Client: The target is a HIT family protein from an unclassified Nitrobacter.

Target sequence: MSEAWSLHPQLDNDAVGIGDLPLSRLLLSKDANYPWLILVPRRAGAVEIIDLDHDDRASLMTEIGEVCEALKDVTGCDKLNVAALGNQVPQLHVHIIARRNGDAAWPRPVWGAAPALEYDAAELEAFMGAIRRRTGFG

Starting nanobody: QVQLQESGGGLVQPGGSLRLSCAASGSVTSISNAGWYRQAPGKQREPVAISYADGSTWYAEPVKGRFTISRDNAQNKVYLQMNSLKPEDTAVYYCWLFDESLDRFSWGQGTQVTVSS

Structure prediction before any mutation:
């Protein structure tokens, strides 16, 4: 809790920063196949959810809920997927993915389903703006 | 390492048909998902069709009902039958596959499809 935190280089490479919530940095995956947000708790050395103390676990769950609500509101998705994997990137991060019937992976998890698709720059900025407005970034 | 080679592209009239083929060679040990992306001039690369390991398929909206993806796992080939072609289908078509044993995607070099009167 007292150490300097920095975003893992792979997450920084694969995603664009939206903003910081009280505990987590909120990112948008660069893969435009799905509206795909990532929460990264800003706690140095955290790999697993259980590395967070009880107050931080509660804060993380609150932030997951808020981001899920924002993402569902913006996208009108059919389902949300929420997952913490970390087999390749060990820094603790939680994926929050808006799913639609007929998306490029449905009904499968998104991993390995299709190669990443680049966002159009204007679409990216508009989507990030919509999320920021619903999560209190302005 | 896996190498992919597309073939079957070319010039075709609107309303015509083409069949693209993608042959996988090299260290092909386990293929789960495979598919086609395309890139039109001045546009970003976009998905076209996916053949999943379980035999199901996915198509992008602009090609639904006109394109059919299929595969021959015994020969390590993936096909894209393209019917009722439109000028908007003009692009370089790239095949890809996901190799589960390597946890990675492999890409072909692309084949040009031009739909023009």

Consultant: All structures and binding outcomes here are computed predictions, not measurements.

Client: Numbering each chain sequentially, what does F105V do to the nanobody? F105, in CDR3, rests against target G112, A114 and P115.

Consultant: It is predicted to diminish binding sharply, and no reliable pose emerges. Valine is probably too small to cover the stretch of target loop that the ring spans.

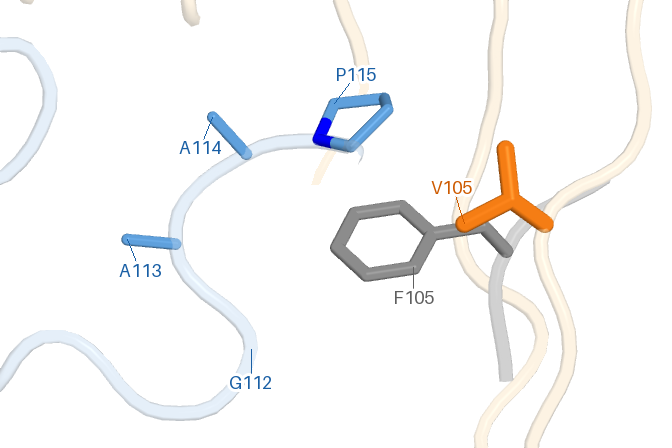
F105V beside target G112 to P115, with the old side chain gray, the new one orange and target residues blue. The close-ups each come from a single predicted structure, whose polar contacts are dashed; some don't hold up in repeat predictions, and the text doesn't count them.

Client: What about Y52N in CDR2? The tyrosine hydrogen-bonds to the target's A104 backbone and leans on its R108.

Consultant: Predicted binding is essentially unchanged, so the starting design remains the incumbent. Asparagine only grazes R108, while binder N33 gains a hydrogen bond to the target's A113 backbone, which may offset the loss.

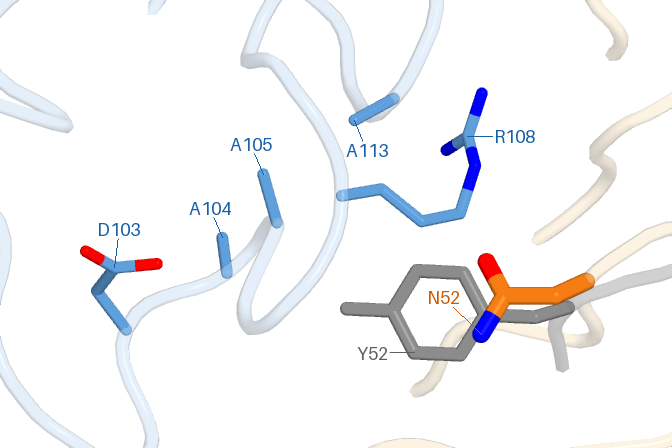
Y52N with target A104, R108 and A113.

Client: I50, also in CDR2, sits against target A104. How does I50F fare?

Consultant: This substitution is predicted to diminish binding. The ring keeps A104 and also reaches target A114, so the contacts alone don't explain the decline. Its bulk may fit awkwardly there.

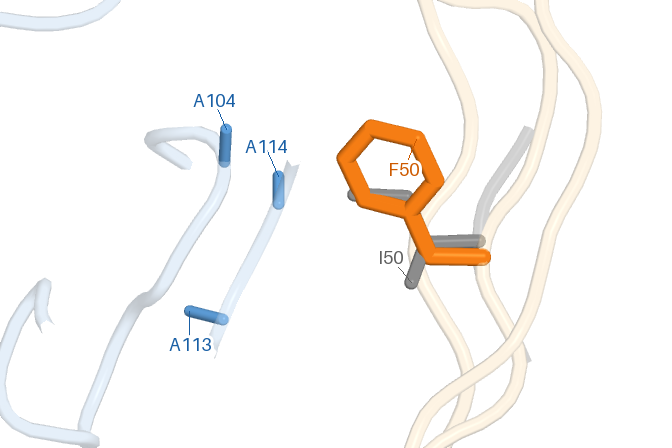
I50F with target A104, A113 and A114.

Client: Suppose I50L and Y52M come together? Both original residues touch target A104, and Y52 also meets R108.

Consultant: The pair is predicted to diminish binding greatly, leaving the nanobody's placement uncertain. Reshaping two neighbors of A104 may spoil the fit, but neither substitution can be blamed alone.

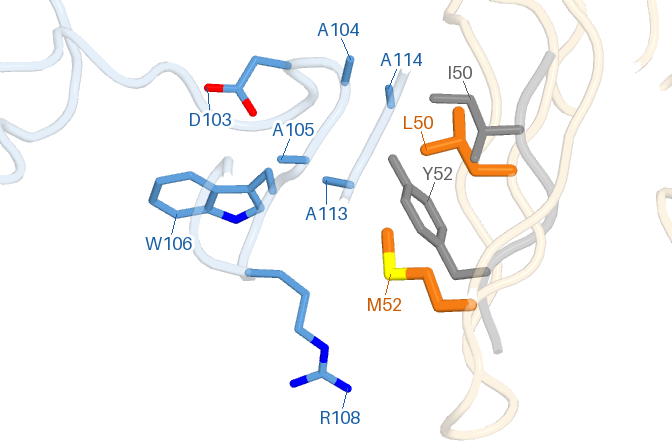
I50L and Y52M with target A104, R108, A113 and A114.

Client: And F105N, replacing the ring that lies over target G112, A114 and P115?

Consultant: Binding is predicted to diminish steeply, with no dependable pose. A small polar amide is presumably a poor partner for this largely nonpolar patch.

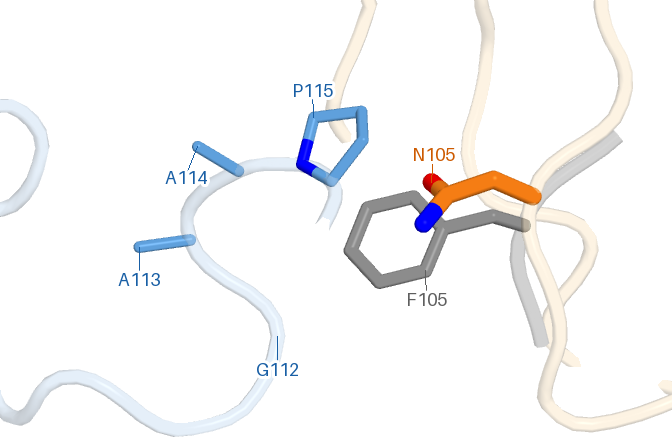
F105N beside target G112 to P115.

Client: One variant combines I50V with F98D in CDR3. I50 touches target A104, and F98 touches target G112.

Consultant: That is predicted to diminish binding severely. V50 merely brushes target A113, and D98 has no lasting partner. Binder D103 also loses its hydrogen bond to target Q88, although framework Y37 picks up target L117. Reduced nonpolar packing at either substituted position could be responsible.

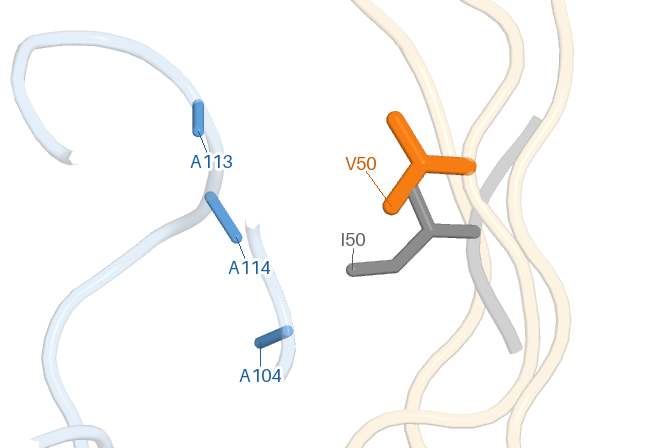
I50V with target A104, A113 and A114.

Client: D54 in CDR2 forms a salt bridge with target R108. What happens with D54K?

Consultant: Reversing the charge is predicted to diminish binding drastically, and the complex has no trustworthy arrangement. Lysine likely turns an attraction to the arginine into repulsion.

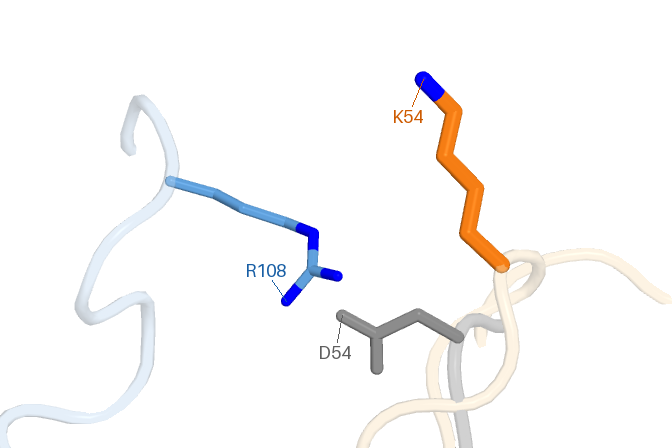
D54K with target R108.

Client: How about F105I, where the phenylalanine meets target G112, A114 and P115?

Consultant: Isoleucine is predicted to diminish binding heavily, again without a settled pose. Taken with valine and asparagine, this suggests that hydrophobicity alone is insufficient and the broad, flat ring matters. Aromatic faces often stack well against proline and glycine.

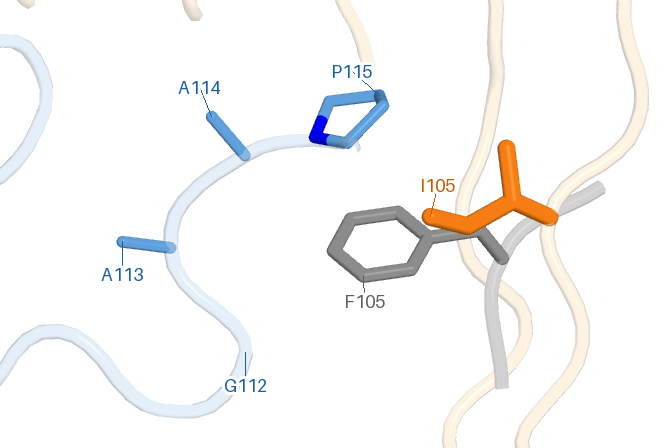
F105I beside target G112 to P115.

Client: What of Y52F with S101R? Y52 engages the target's A104 backbone and R108, while S101 in CDR3 has no regular contact.

Consultant: Together they are predicted to boost binding, and this variant becomes the incumbent. F52 gives up the hydrogen bond but lies against target R108 and A113, while R101 finds no steady partner. The ring may sit better without its hydroxyl, though the two substitutions' contributions can't be separated.

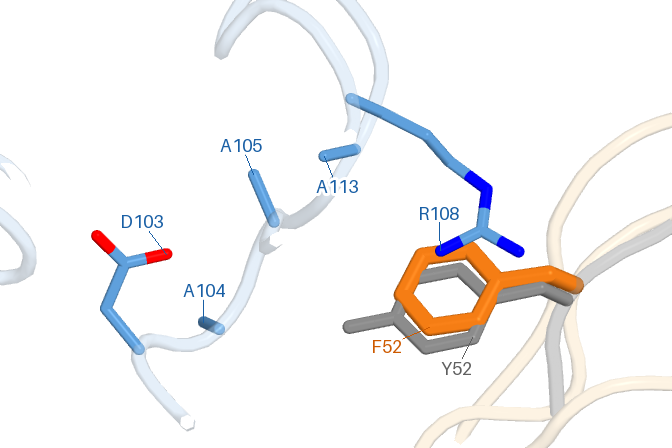
Y52F with target A104, R108 and A113.

Client: On that background, what does L102V do? This CDR3 leucine makes no consistent contact with the target.

Consultant: The prediction hardly moves, and the incumbent stays. Valine makes none either, which probably explains why shortening the side chain matters so little.

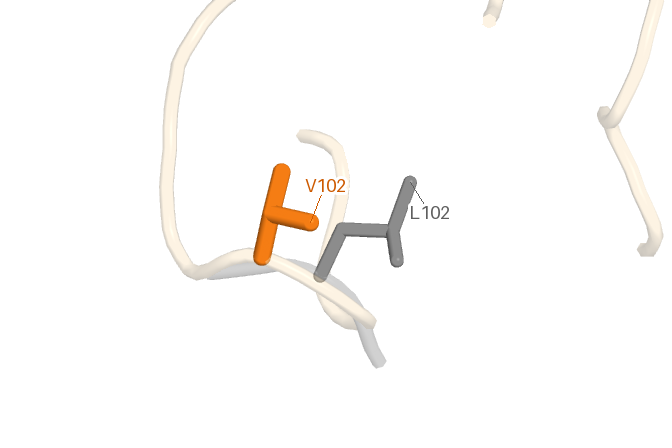
L102V, with no target residue near enough to show.

Client: Consider S56Q with F98T. S56 in CDR2 hydrogen-bonds to target R108, and F98 covers target G112.

Consultant: This variant is predicted to diminish binding. Q56 keeps the hydrogen bond and adds packing against R108, and binder N33 and Q44 gain bonds to the backbones of target A113 and E118, respectively. T98, however, loses hold of G112. The missing ring may outweigh those gains, but glutamine could carry its own cost.

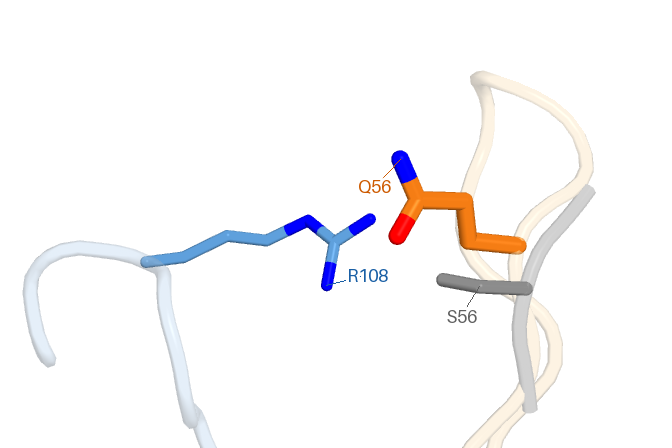
S56Q with target R108.

Client: And T29S in CDR1, where the threonine has no stable contact with the target?

Consultant: Expected binding stays about level, so the substitution is not kept. Serine is likewise unengaged, suggesting the lost methyl group has little role at the interface.

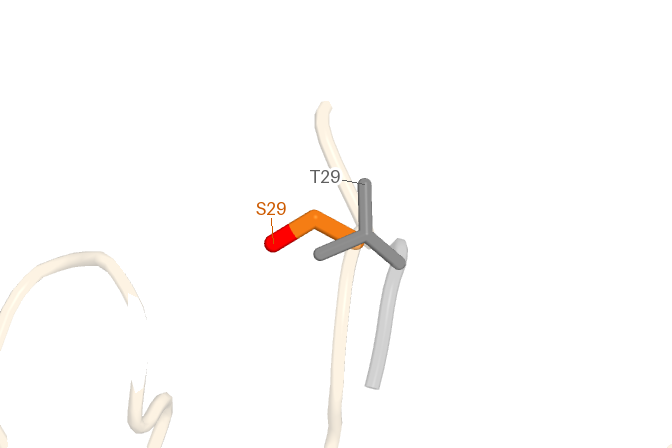
T29S, with no target residue within drawing range.

Client: What about D54Y plus W96L? D54 pairs with target R108, and W96 in CDR3 presses against target A114 and P115.

Consultant: They are predicted to diminish binding substantially, and no clear pose remains. The variant removes both a negative charge and a large aromatic surface, and either loss could plausibly hurt.

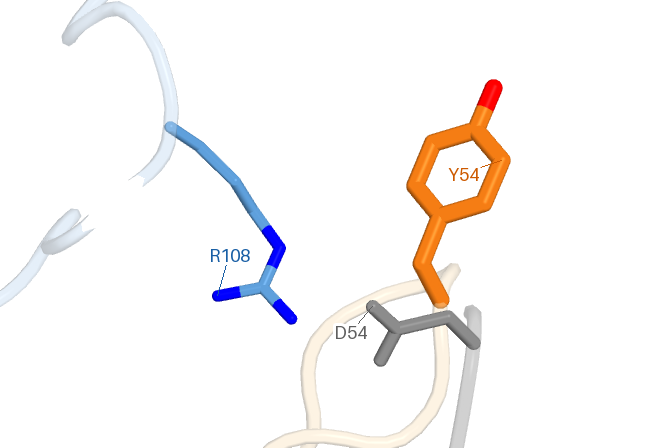
D54Y near target R108, with the variant overlaid on the earlier design's pose.

Client: How does N33Y with F52Y fare? N33 in CDR1 hydrogen-bonds to the target's G112 backbone, and F52 contacts target R108 and A113.

Consultant: Here binding is predicted to diminish markedly, with no convincing placement. Tyrosine at 52 is compatible with the starting interface, so crowding from the larger residue at 33 is a reasonable suspicion, though no variant isolates it.

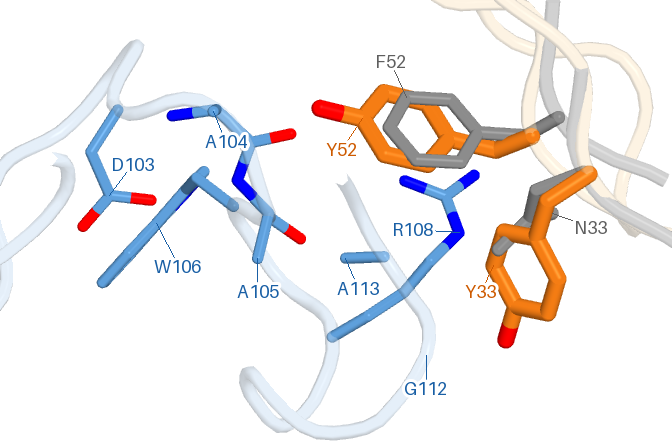
N33Y and F52Y overlaid on the earlier design's pose, near target A104, R108, G112 and A113.

Client: What does S56G do, given the serine's hydrogen bond to target R108?

Consultant: It is predicted to boost binding, and it joins Y52F and S101R in the incumbent. Glycine only skims R108, so the contacts don't account for the gain. Its backbone freedom may let the CDR2 turn settle more comfortably.

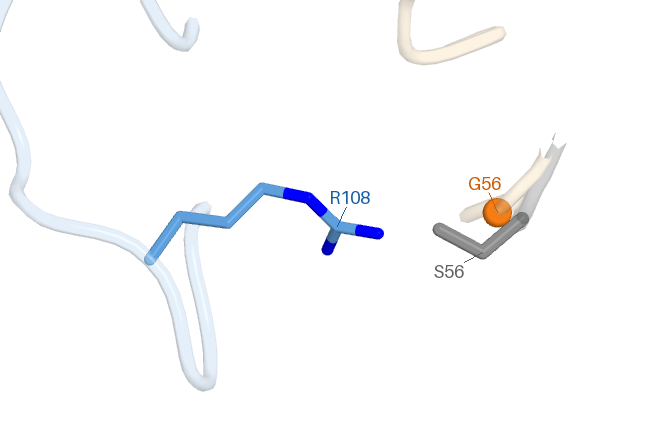
S56G with target R108.

Client: And A53S in CDR2 with L102I in CDR3? Neither original residue reliably touches the target.

Consultant: Modelled binding is much the same, and the incumbent stands. Neither new side chain engages the target, so these mild changes probably leave the interface undisturbed.

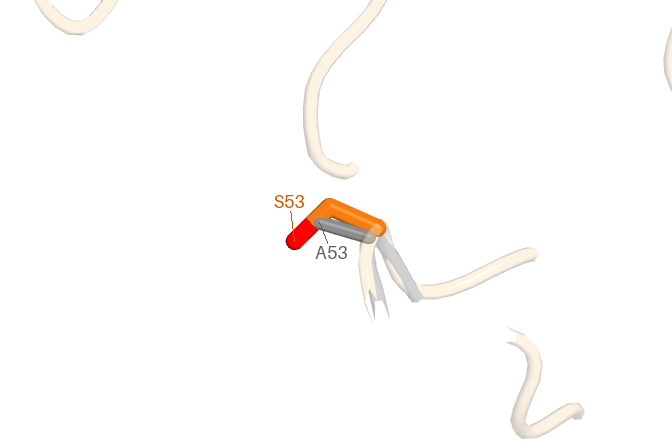
A53S, with no target residue close enough to appear.

Client: Which design comes out best overall?

Consultant: The one carrying Y52F, S56G and S101R. Together they are predicted to boost binding greatly over the start, with a confidently modelled interface.

Its sequence: QVQLQESGGGLVQPGGSLRLSCAASGSVTSISNAGWYRQAPGKQREPVAISFADGGTWYAEPVKGRFTISRDNAQNKVYLQMNSLKPEDTAVYYCWLFDERLDRFSWGQGTQVTVSS

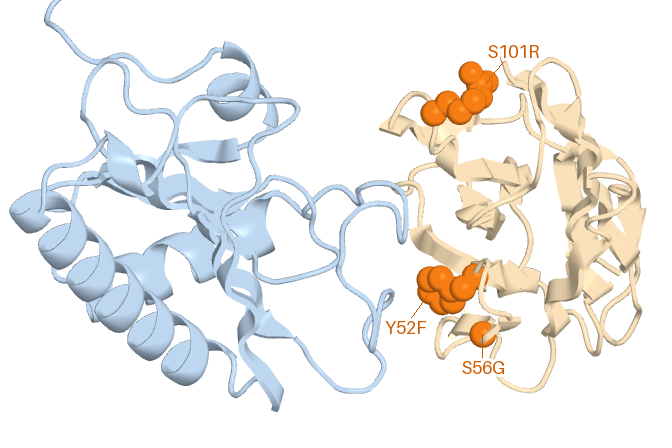
The final complex, with the target pale blue, the nanobody pale orange and side chains that differ from the start as orange spheres.

Client: So what does this target want from a binder?

Consultant: The predictions favor aromatic cover for the target loop from G112 to P115, supplied by binder W96, F98 and F105 with framework Y37 and W107. The evidence is firmest for F105, since W96 and F98 change only in pairs and the framework rings go untested.

Around target R108 and A104, they favor a negative charge at binder position 54, isoleucine over phenylalanine at 50, and glycine over serine at 56. Phenylalanine at 52 is favored in company with R101.

The best design also keeps hydrogen bonds from binder N33, Y37, Q44 and W58 to the target's backbone, and from binder D103 to target Q88. Binder positions 29, 53 and 102 appear tolerant of conservative changes.

The predictions argue against stripping rings from CDR3, putting a positive charge at 54 and, more tentatively, adding bulk at 33. Extra contacts alone are a poor guide, since both predicted improvements give up a hydrogen bond.